The starting design is a nanobody modelled against large ribosomal subunit protein bL21 from a Candidatus Kuenenbacteria bacterium.

Target sequence: MSKIAVVRTGGKQYVVKEKDTIKAEKLNLNVGDKLDLEVLMLGEEDGSKVEVGQPVLSTKSKAKVVEQGRAKKIRVVHYKNKTRQHKVYGHRQPFTKLEIESLG

Starting design: QVQLVESGGGLVQAGGSLRLSCAASRSDVKVYLMGWYRQAPGKQRELVADILINGSTYYADSVKGRFTIARDNAKNTAYLQMNSLKPEDTAVYYCNALILLRRFEELWGQGTQVTVSS

Predicted structure:
């Protein structure tokens, strides 16, 4: 019924459908900017009409930047353990959130 | 339901070799993509290598020429041969696969520690 793709950006791969959002490695773009993503595989969710790249397909997926932000990581133990939590505590990973507009 | 069974990690001296394995728990499913990510302490998970069902491979620049990925489609198993290991290769290595049951599903292994001592 719906199409699915495997796309690559920022040294990672994502299984996506149209209108999905993904958190990718920070990209130096502005919110609203558009970009092309490499497509490794494209097909229907049920496995029909599958195209597999060698390693990428010639078509590109279209995406739009919807957010630039930073994540906080504070899941580490309270004070049961030592100082490790403070090092993780201060580390914020920048990300770029992308919305998938088309798969290819 | 399908799980990924990982093996092959451990402790090794710099310059040494290790071979990781990752097998889907069922052989009657189609596995379109298999590969490994790794995550070192304090770092983000990064793709190391993957292999598509048609045999096409990808390697991160940091491992090209040292790591080789291969798959046995009859056993739904992938292998990562890691040669010339360096301390910076120390990480938890996670197997990742895209399988087709009723629908495409993405699976992750539980991770295998690789430690390279200097």
């Amino acid at each position: 019924m719906s199409k699915i793709a495997v796309v690559r950006t920022g040294g990672k791969q994502y299984v996506v459908k149209e209108k999905d959002t993904i958190k990718a490695e920070k990209l130096n773009l502005n919110v609203g900017d558009k970009l092309d993503l490499e497509v490794l595989m494209l097909g229907e969710e049920d496995g029909s009409k599958v195209e597999v790249g060698q390693p990428v397909l010639s078509t590109k997926s279209k995406a739009k930047v919807v957010e630039q932000g930073r994540a906080k990581k504070i899941r580490v133990v309270h004070y049961k353990n030592k100082t490790r939590q403070h090092k993780v505590y201060g580390h914020r990973q920048p990300f770029t959130k992308l919305e998938i507009e088309s798969l290819g | 339901q399908v799980q990924l069974v990982e093996s092959g990690g451990g402790l090794v001296q710099a310059g040494g070799s290790l071979r990781l394995s990752c097998a889907a728990s069922r052989s009657d499913v189609k596995v379109y993509l298999m590969g490994w990510y790794r995550q070192a302490p304090g770092k983000q998970r990064e793709l190391v290598a993957d292999i598509l069902i048609n045999g096409s491979t990808y390697y991160a620049d940091s491992v090209k020429g040292r790591f080789t990925i291969a798959r046995d489609n009859a056993k739904n198993t992938a292998y990562l041969q890691m040669n010339s290991l360096k301390p910076e290769d120390t990480a938890v290595y996670y197997c990742n696969a895209l399988i087709l049951l009723r629908r495409f599903e993405e699976l992750w292994g539980q991770g295998t520690q690789v430690t390279v001592s200097s």

All structures and outcomes here are computed predictions, not laboratory measurements. Numbering is sequential along each chain, with no antibody scheme.

The binder's Y32, L98 and F104 gather around target M41, with F104 also reaching target I4 and V50 and pairing backbones with target E45. Binder R103 forms a salt bridge to that glutamate. CDR2 lies along the target's V52–P55 loop and hydrogen-bonds to target Q13 through D50, while the framework meets target K12, Q13 and Q93.

## Design 1: L52Y, L98V

In the L52Y/L98V variant, predicted recognition of the target is poorer than in the starting design. The CDR2 tyrosine keeps target V52 but trades P55 for L40, while the shorter CDR3 valine keeps target V15 and loses M41. Binder N54 and S56 also lose loop contacts. Either replacement could be responsible.

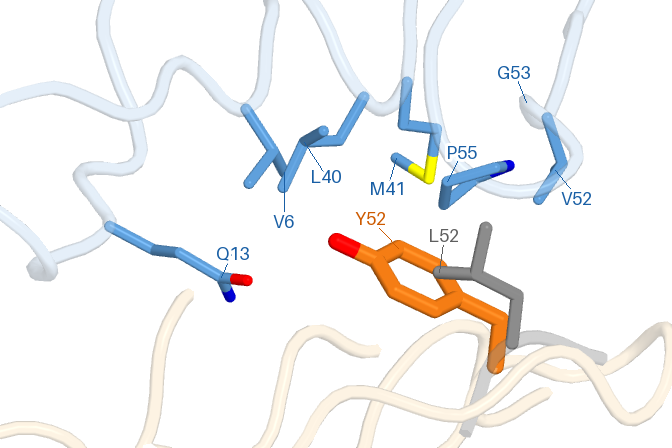
L52Y near target L40, V52 and P55, with the old side chain gray, the new one orange and target residues blue. Dashes in these pictures mark polar contacts in a single prediction; a bond that most other predictions lack is treated as absent in the text.

## Design 2: Y32L, L52Y

For the Y32L/L52Y variant, predicted affinity falls sharply. The replacements remove a CDR1 ring lying against target M41, V50 and V52 and enlarge the CDR2 side chain beside target P55. No reliable pose emerges, so new contacts cannot explain the loss.

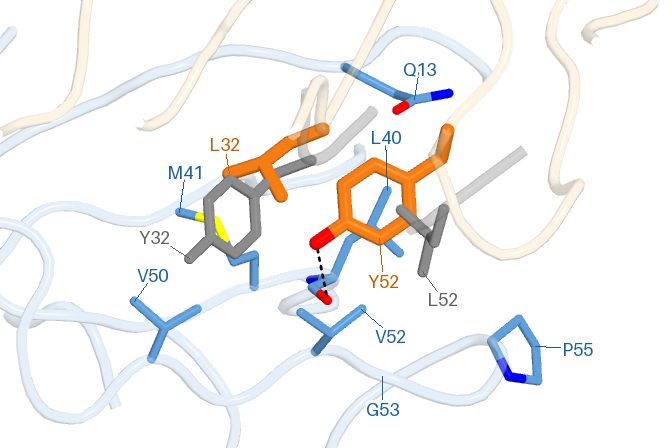
Y32L and L52Y with target M41, V50, V52 and P55.

## Design 3: T57R, L100N

T57R with L100N leaves an about equally good binder in prediction. Binder T57 only grazes target P55, and arginine finds no lasting partner. In CDR3, asparagine exchanges leucine's packing against target G47 for a hydrogen bond to the target's E45 backbone, possibly an even trade. The start remains the working design.

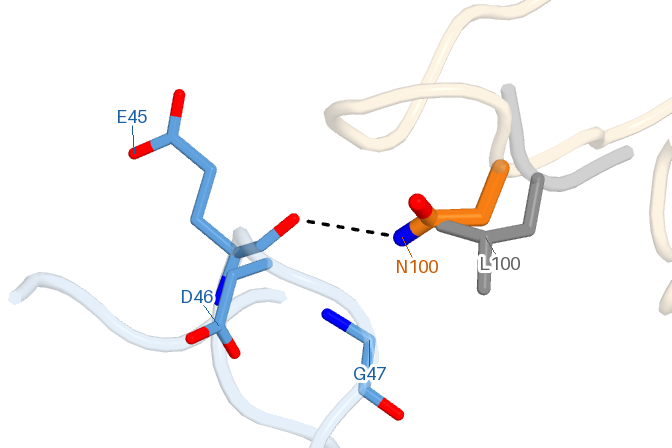
L100N beside target E45, D46 and G47.

## Design 4: Y32F, L52Q

Checked in silico, Y32F with L52Q looks like a wash. Phenylalanine still covers target M41, V50 and V52, suggesting that the tyrosine hydroxyl is dispensable. Glutamine stays against target V52 and replaces packing with a hydrogen bond to the backbone at P55. Neither is kept.

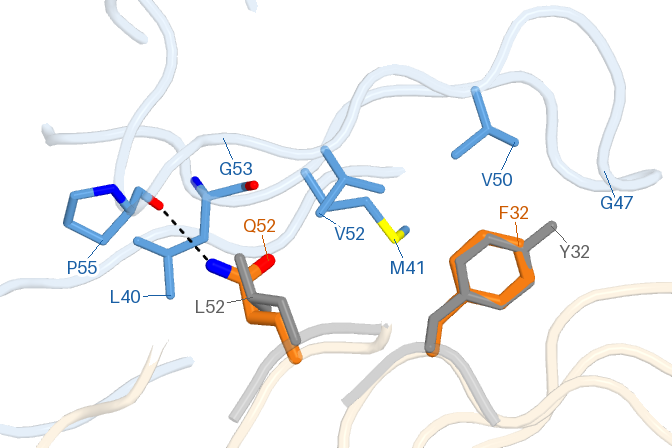
Y32F and L52Q with target M41, V50, V52 and P55.

## Design 5: L33Y, F104Y

With L33Y and F104Y, modelled recognition is far poorer than in the working design. Binder position 33 in CDR1 goes from brushing target V6 to resting against it. The CDR3 tyrosine loses target V50 and the backbone pairing with E45. Its hydroxyl may suit this largely nonpolar site badly, though the pair does not isolate it.

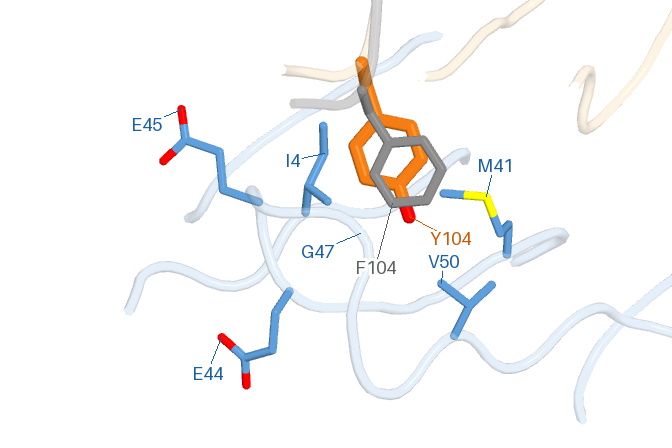
F104Y among target I4, M41, E45 and V50.

## Design 6: N54K, F104W

For N54K with F104W, computed affinity stays about level. Lysine gives up the hydrogen bond to target G53 and lies along V52 and Q54. Tryptophan retains target I4, M41 and V50 and bonds to the backbone of E44 instead of E45, so a larger ring appears to fit. Elsewhere, binder Y58 gains a hydrogen bond while Y37 and Q44 lose theirs.

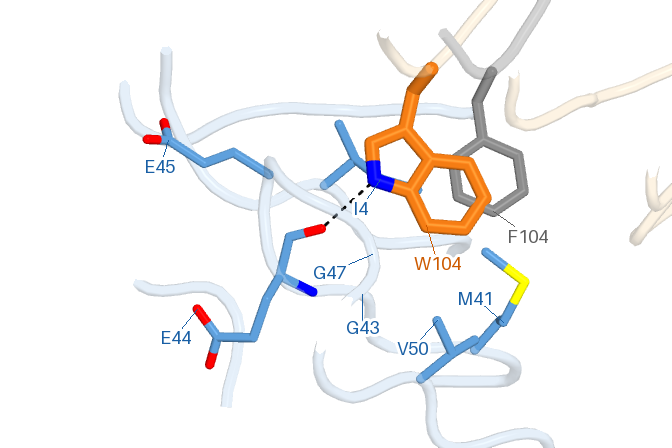
F104W among target I4, M41, E44 and V50.

## Design 7: N54V

N54V leaves a weaker predicted binder. Valine touches target V52 but cannot reproduce asparagine's hydrogen bond to the G53 backbone, and binder Y37 loses its bond to target Q13. These losses may matter, although design 6 tolerates both, perhaps through its added contacts.

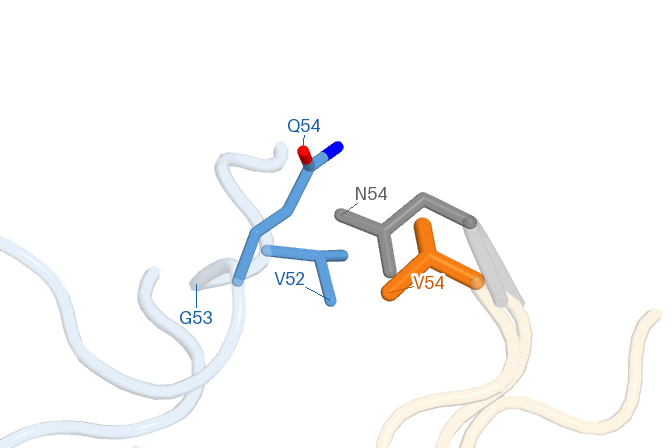
N54V beside target V52, G53 and Q54.

## Design 8: S56G

In silico, S56G makes little difference. The CDR2 serine rests against target Q54 and P55, whereas glycine only skims P55. That packing apparently contributes little.

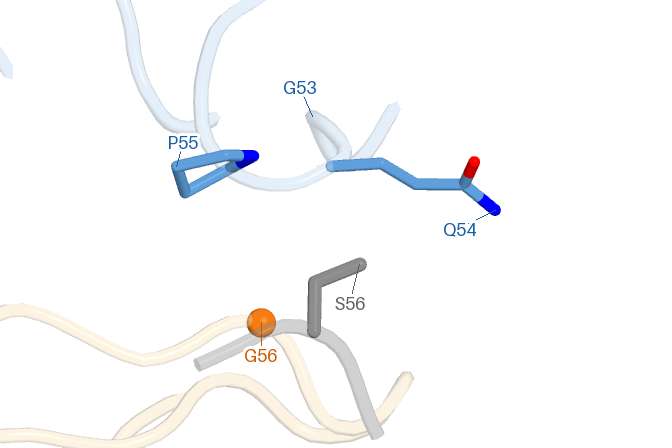
S56G beside target G53, Q54 and P55.

## Design 9: Y32L, R103Y

In the Y32L/R103Y variant, predicted recognition is far poorer. Leucine reaches target M41 but no longer V50 or V52, and tyrosine replaces the salt bridge to target E45 with simple packing. Binder F104 also loses target M41. Both designs containing Y32L fare badly, which suggests a need for the broad ring, but neither tests it alone.

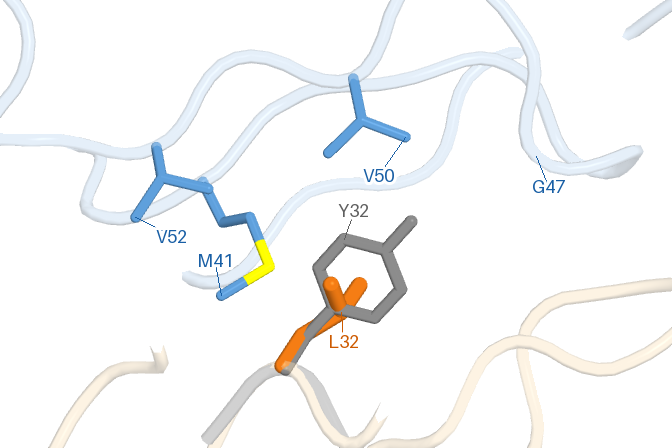
Y32L with target M41, V50 and V52.

## Design 10: F104L, E105Q

With F104L and E105Q, expected affinity holds roughly steady. Leucine loses target V50 but preserves I4, M41 and the backbone pairing with E45, so an aliphatic side chain seems adequate here. Binder position 105 has no stable target contact before or after.

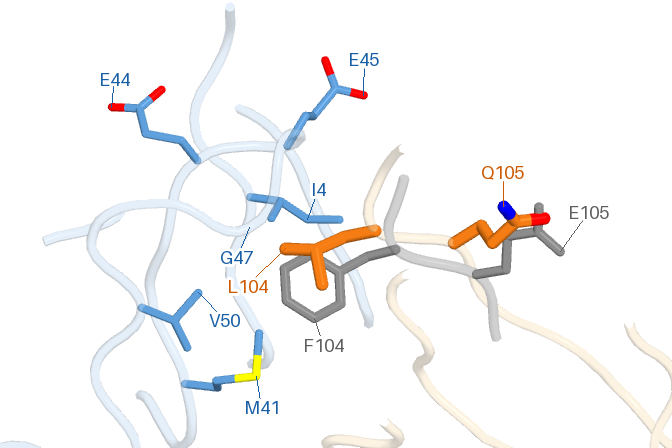
F104L and E105Q with target I4, M41, E45 and V50.

## Design 11: Y58D, F104N

Y58D with F104N leaves a much weaker binder in the model. The CDR2 aspartate trades target R8 for K12 and Q13. Asparagine keeps the backbone pairing with target E45 but loses M41, G47 and V50. Lost hydrophobic cover is a plausible cause, though Y58D may share the blame.

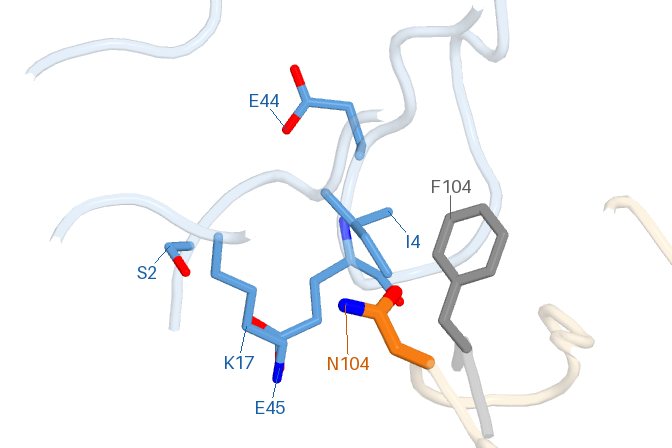
F104N near target I4, E44 and E45, with the old binder laid onto the new pose.

## Design 12: K30R, E105Q

Checked in silico, K30R with E105Q looks like an upgrade. Neither the CDR1 position nor the CDR3 position holds a steady target contact before or after, so contacts do not explain the gain. Removing a negative charge might help CDR3 sit by the target's acidic E44–D46 stretch. Both replacements enter the working design.

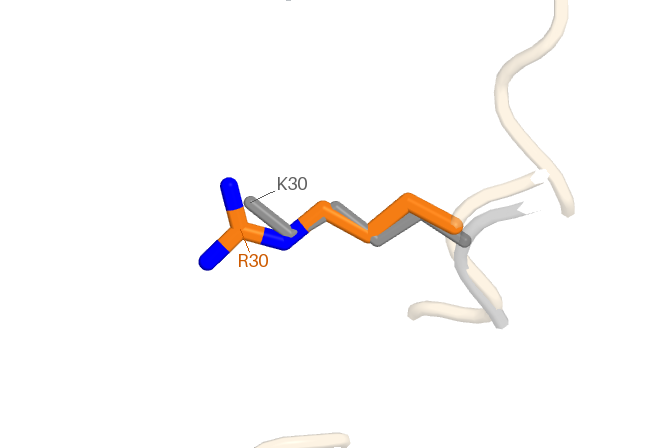
K30R, with no target residue close enough to draw.

## Design 13: V31I, R103K

In the V31I/R103K variant, predicted recognition about equals that of the new working design. Binder position 31 stays clear of the target. Lysine still lies against target E45 but loses arginine's salt bridge, along with its closeness to the like-charged target K17. Those effects may cancel, and neither replacement is kept.

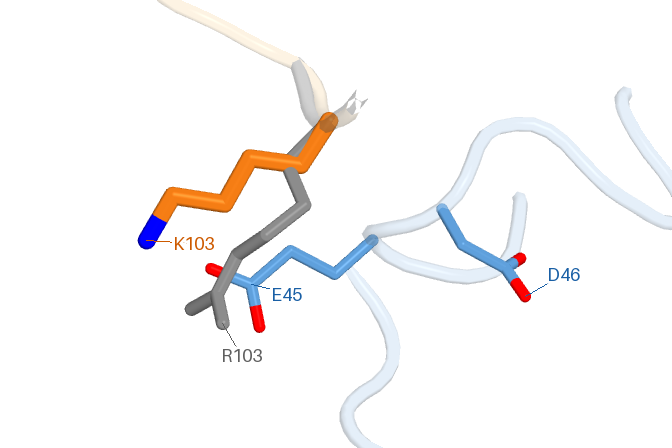
R103K beside target E45 and D46.

## Design 14: N54Y, Y58L

For N54Y with Y58L, modelled affinity stays about level. Tyrosine exchanges the hydrogen bond to target G53 for contact with V52, and leucine leaves target R8 for L40 and P55. Binder L52 also gains loop contacts. Added nonpolar packing may offset the lost bond.

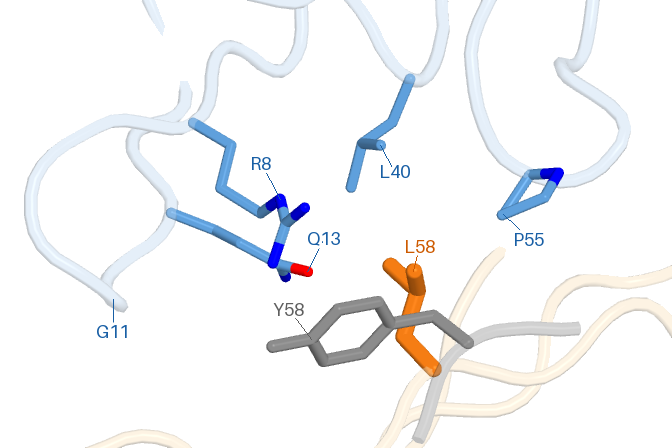
Y58L with target R8, L40 and P55.

## Design 15: E106K

E106K leaves a stronger predicted binder. The CDR3 glutamate lies against target V15, whereas lysine has no steady partner, and the pose shifts. Binder L52 gains target V6 and L40, and binder N54 bonds to the backbone of target P55, while framework residues Y37, Q44 and R45 lose contacts. The benefit may come from this reseating or from the charge reversal itself. E106K joins the working design.

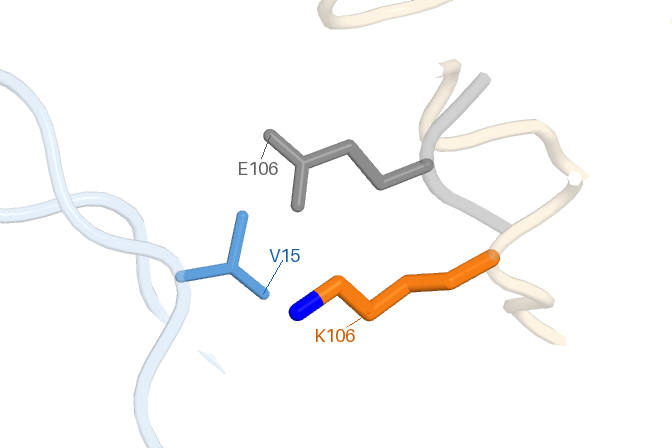
E106K with target V15.

## Design 16: L33Y

Computationally, L33Y looks like a wash and is not kept. Leucine only brushes target Q13 and V15, while tyrosine settles against V15, and binder L98 and K106 gain contacts without evident benefit. This points toward F104Y as the problem in design 5, although the background differs.

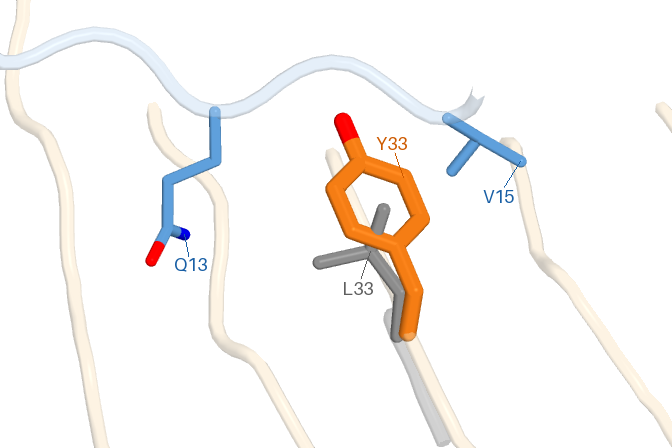
L33Y beside target Q13 and V15.

## Design 17: D50S

In the D50S variant, predicted recognition is far poorer. Serine still hydrogen-bonds to target Q13, but the pose moves: binder L52 leaves target V6 and L40 for V52, and binder Y32 loses target V52. Aspartate's length or charge probably helps position CDR2 in a way that serine's bond cannot.

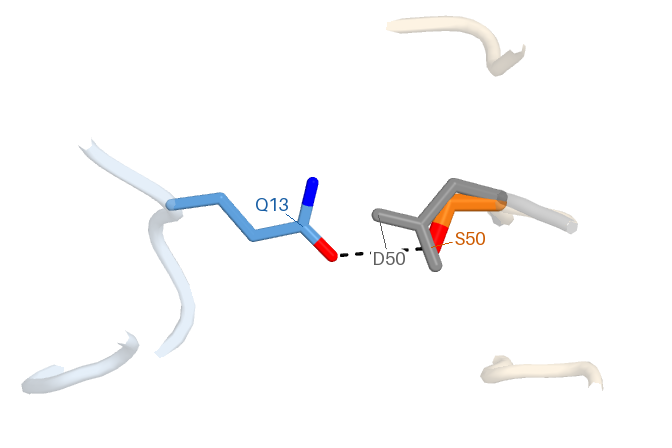
D50S beside target Q13, with the old binder laid onto the new pose.

## The resulting design

The best overall is design 15, which carries K30R, E105Q and E106K and is predicted to bind far better than the start, with a confidently modelled interface.

Final sequence: QVQLVESGGGLVQAGGSLRLSCAASRSDVRVYLMGWYRQAPGKQRELVADILINGSTYYADSVKGRFTIARDNAKNTAYLQMNSLKPEDTAVYYCNALILLRRFQKLWGQGTQVTVSS

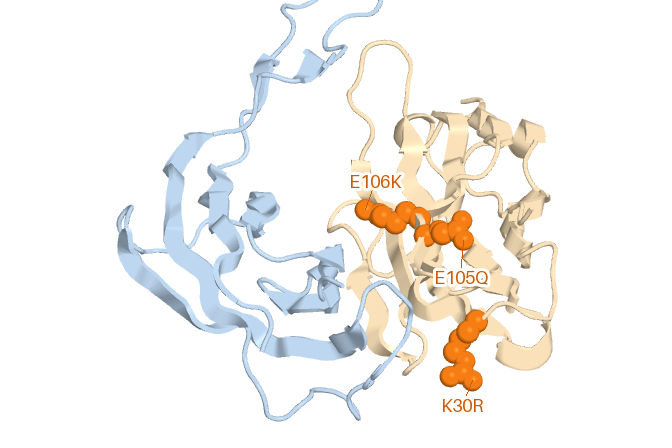
The whole final complex, with the target pale blue, the binder pale orange and the side chains from K30R, E105Q and E106K as orange spheres.

## What this target wants

The predictions favor hydrophobic cover over target I4, M41, V50 and V52. At binder position 32 that means an aromatic ring, tyrosine or phenylalanine. At position 104, phenylalanine, tryptophan or leucine serves, each also hydrogen-bonding to the target backbone at E44 or E45.

In CDR2 they favor D50 facing target Q13, L52 against target V6 and L40, and N54 bonding to the target's loop backbone, though positions 52 and 54 accept some alternatives. They also favor a less acidic end to CDR3, with lysine at 106, even without direct contact.

The replacements to avoid are D50S and N54V and, on evidence from pairs only, Y32L, L52Y, L98V, F104Y and F104N.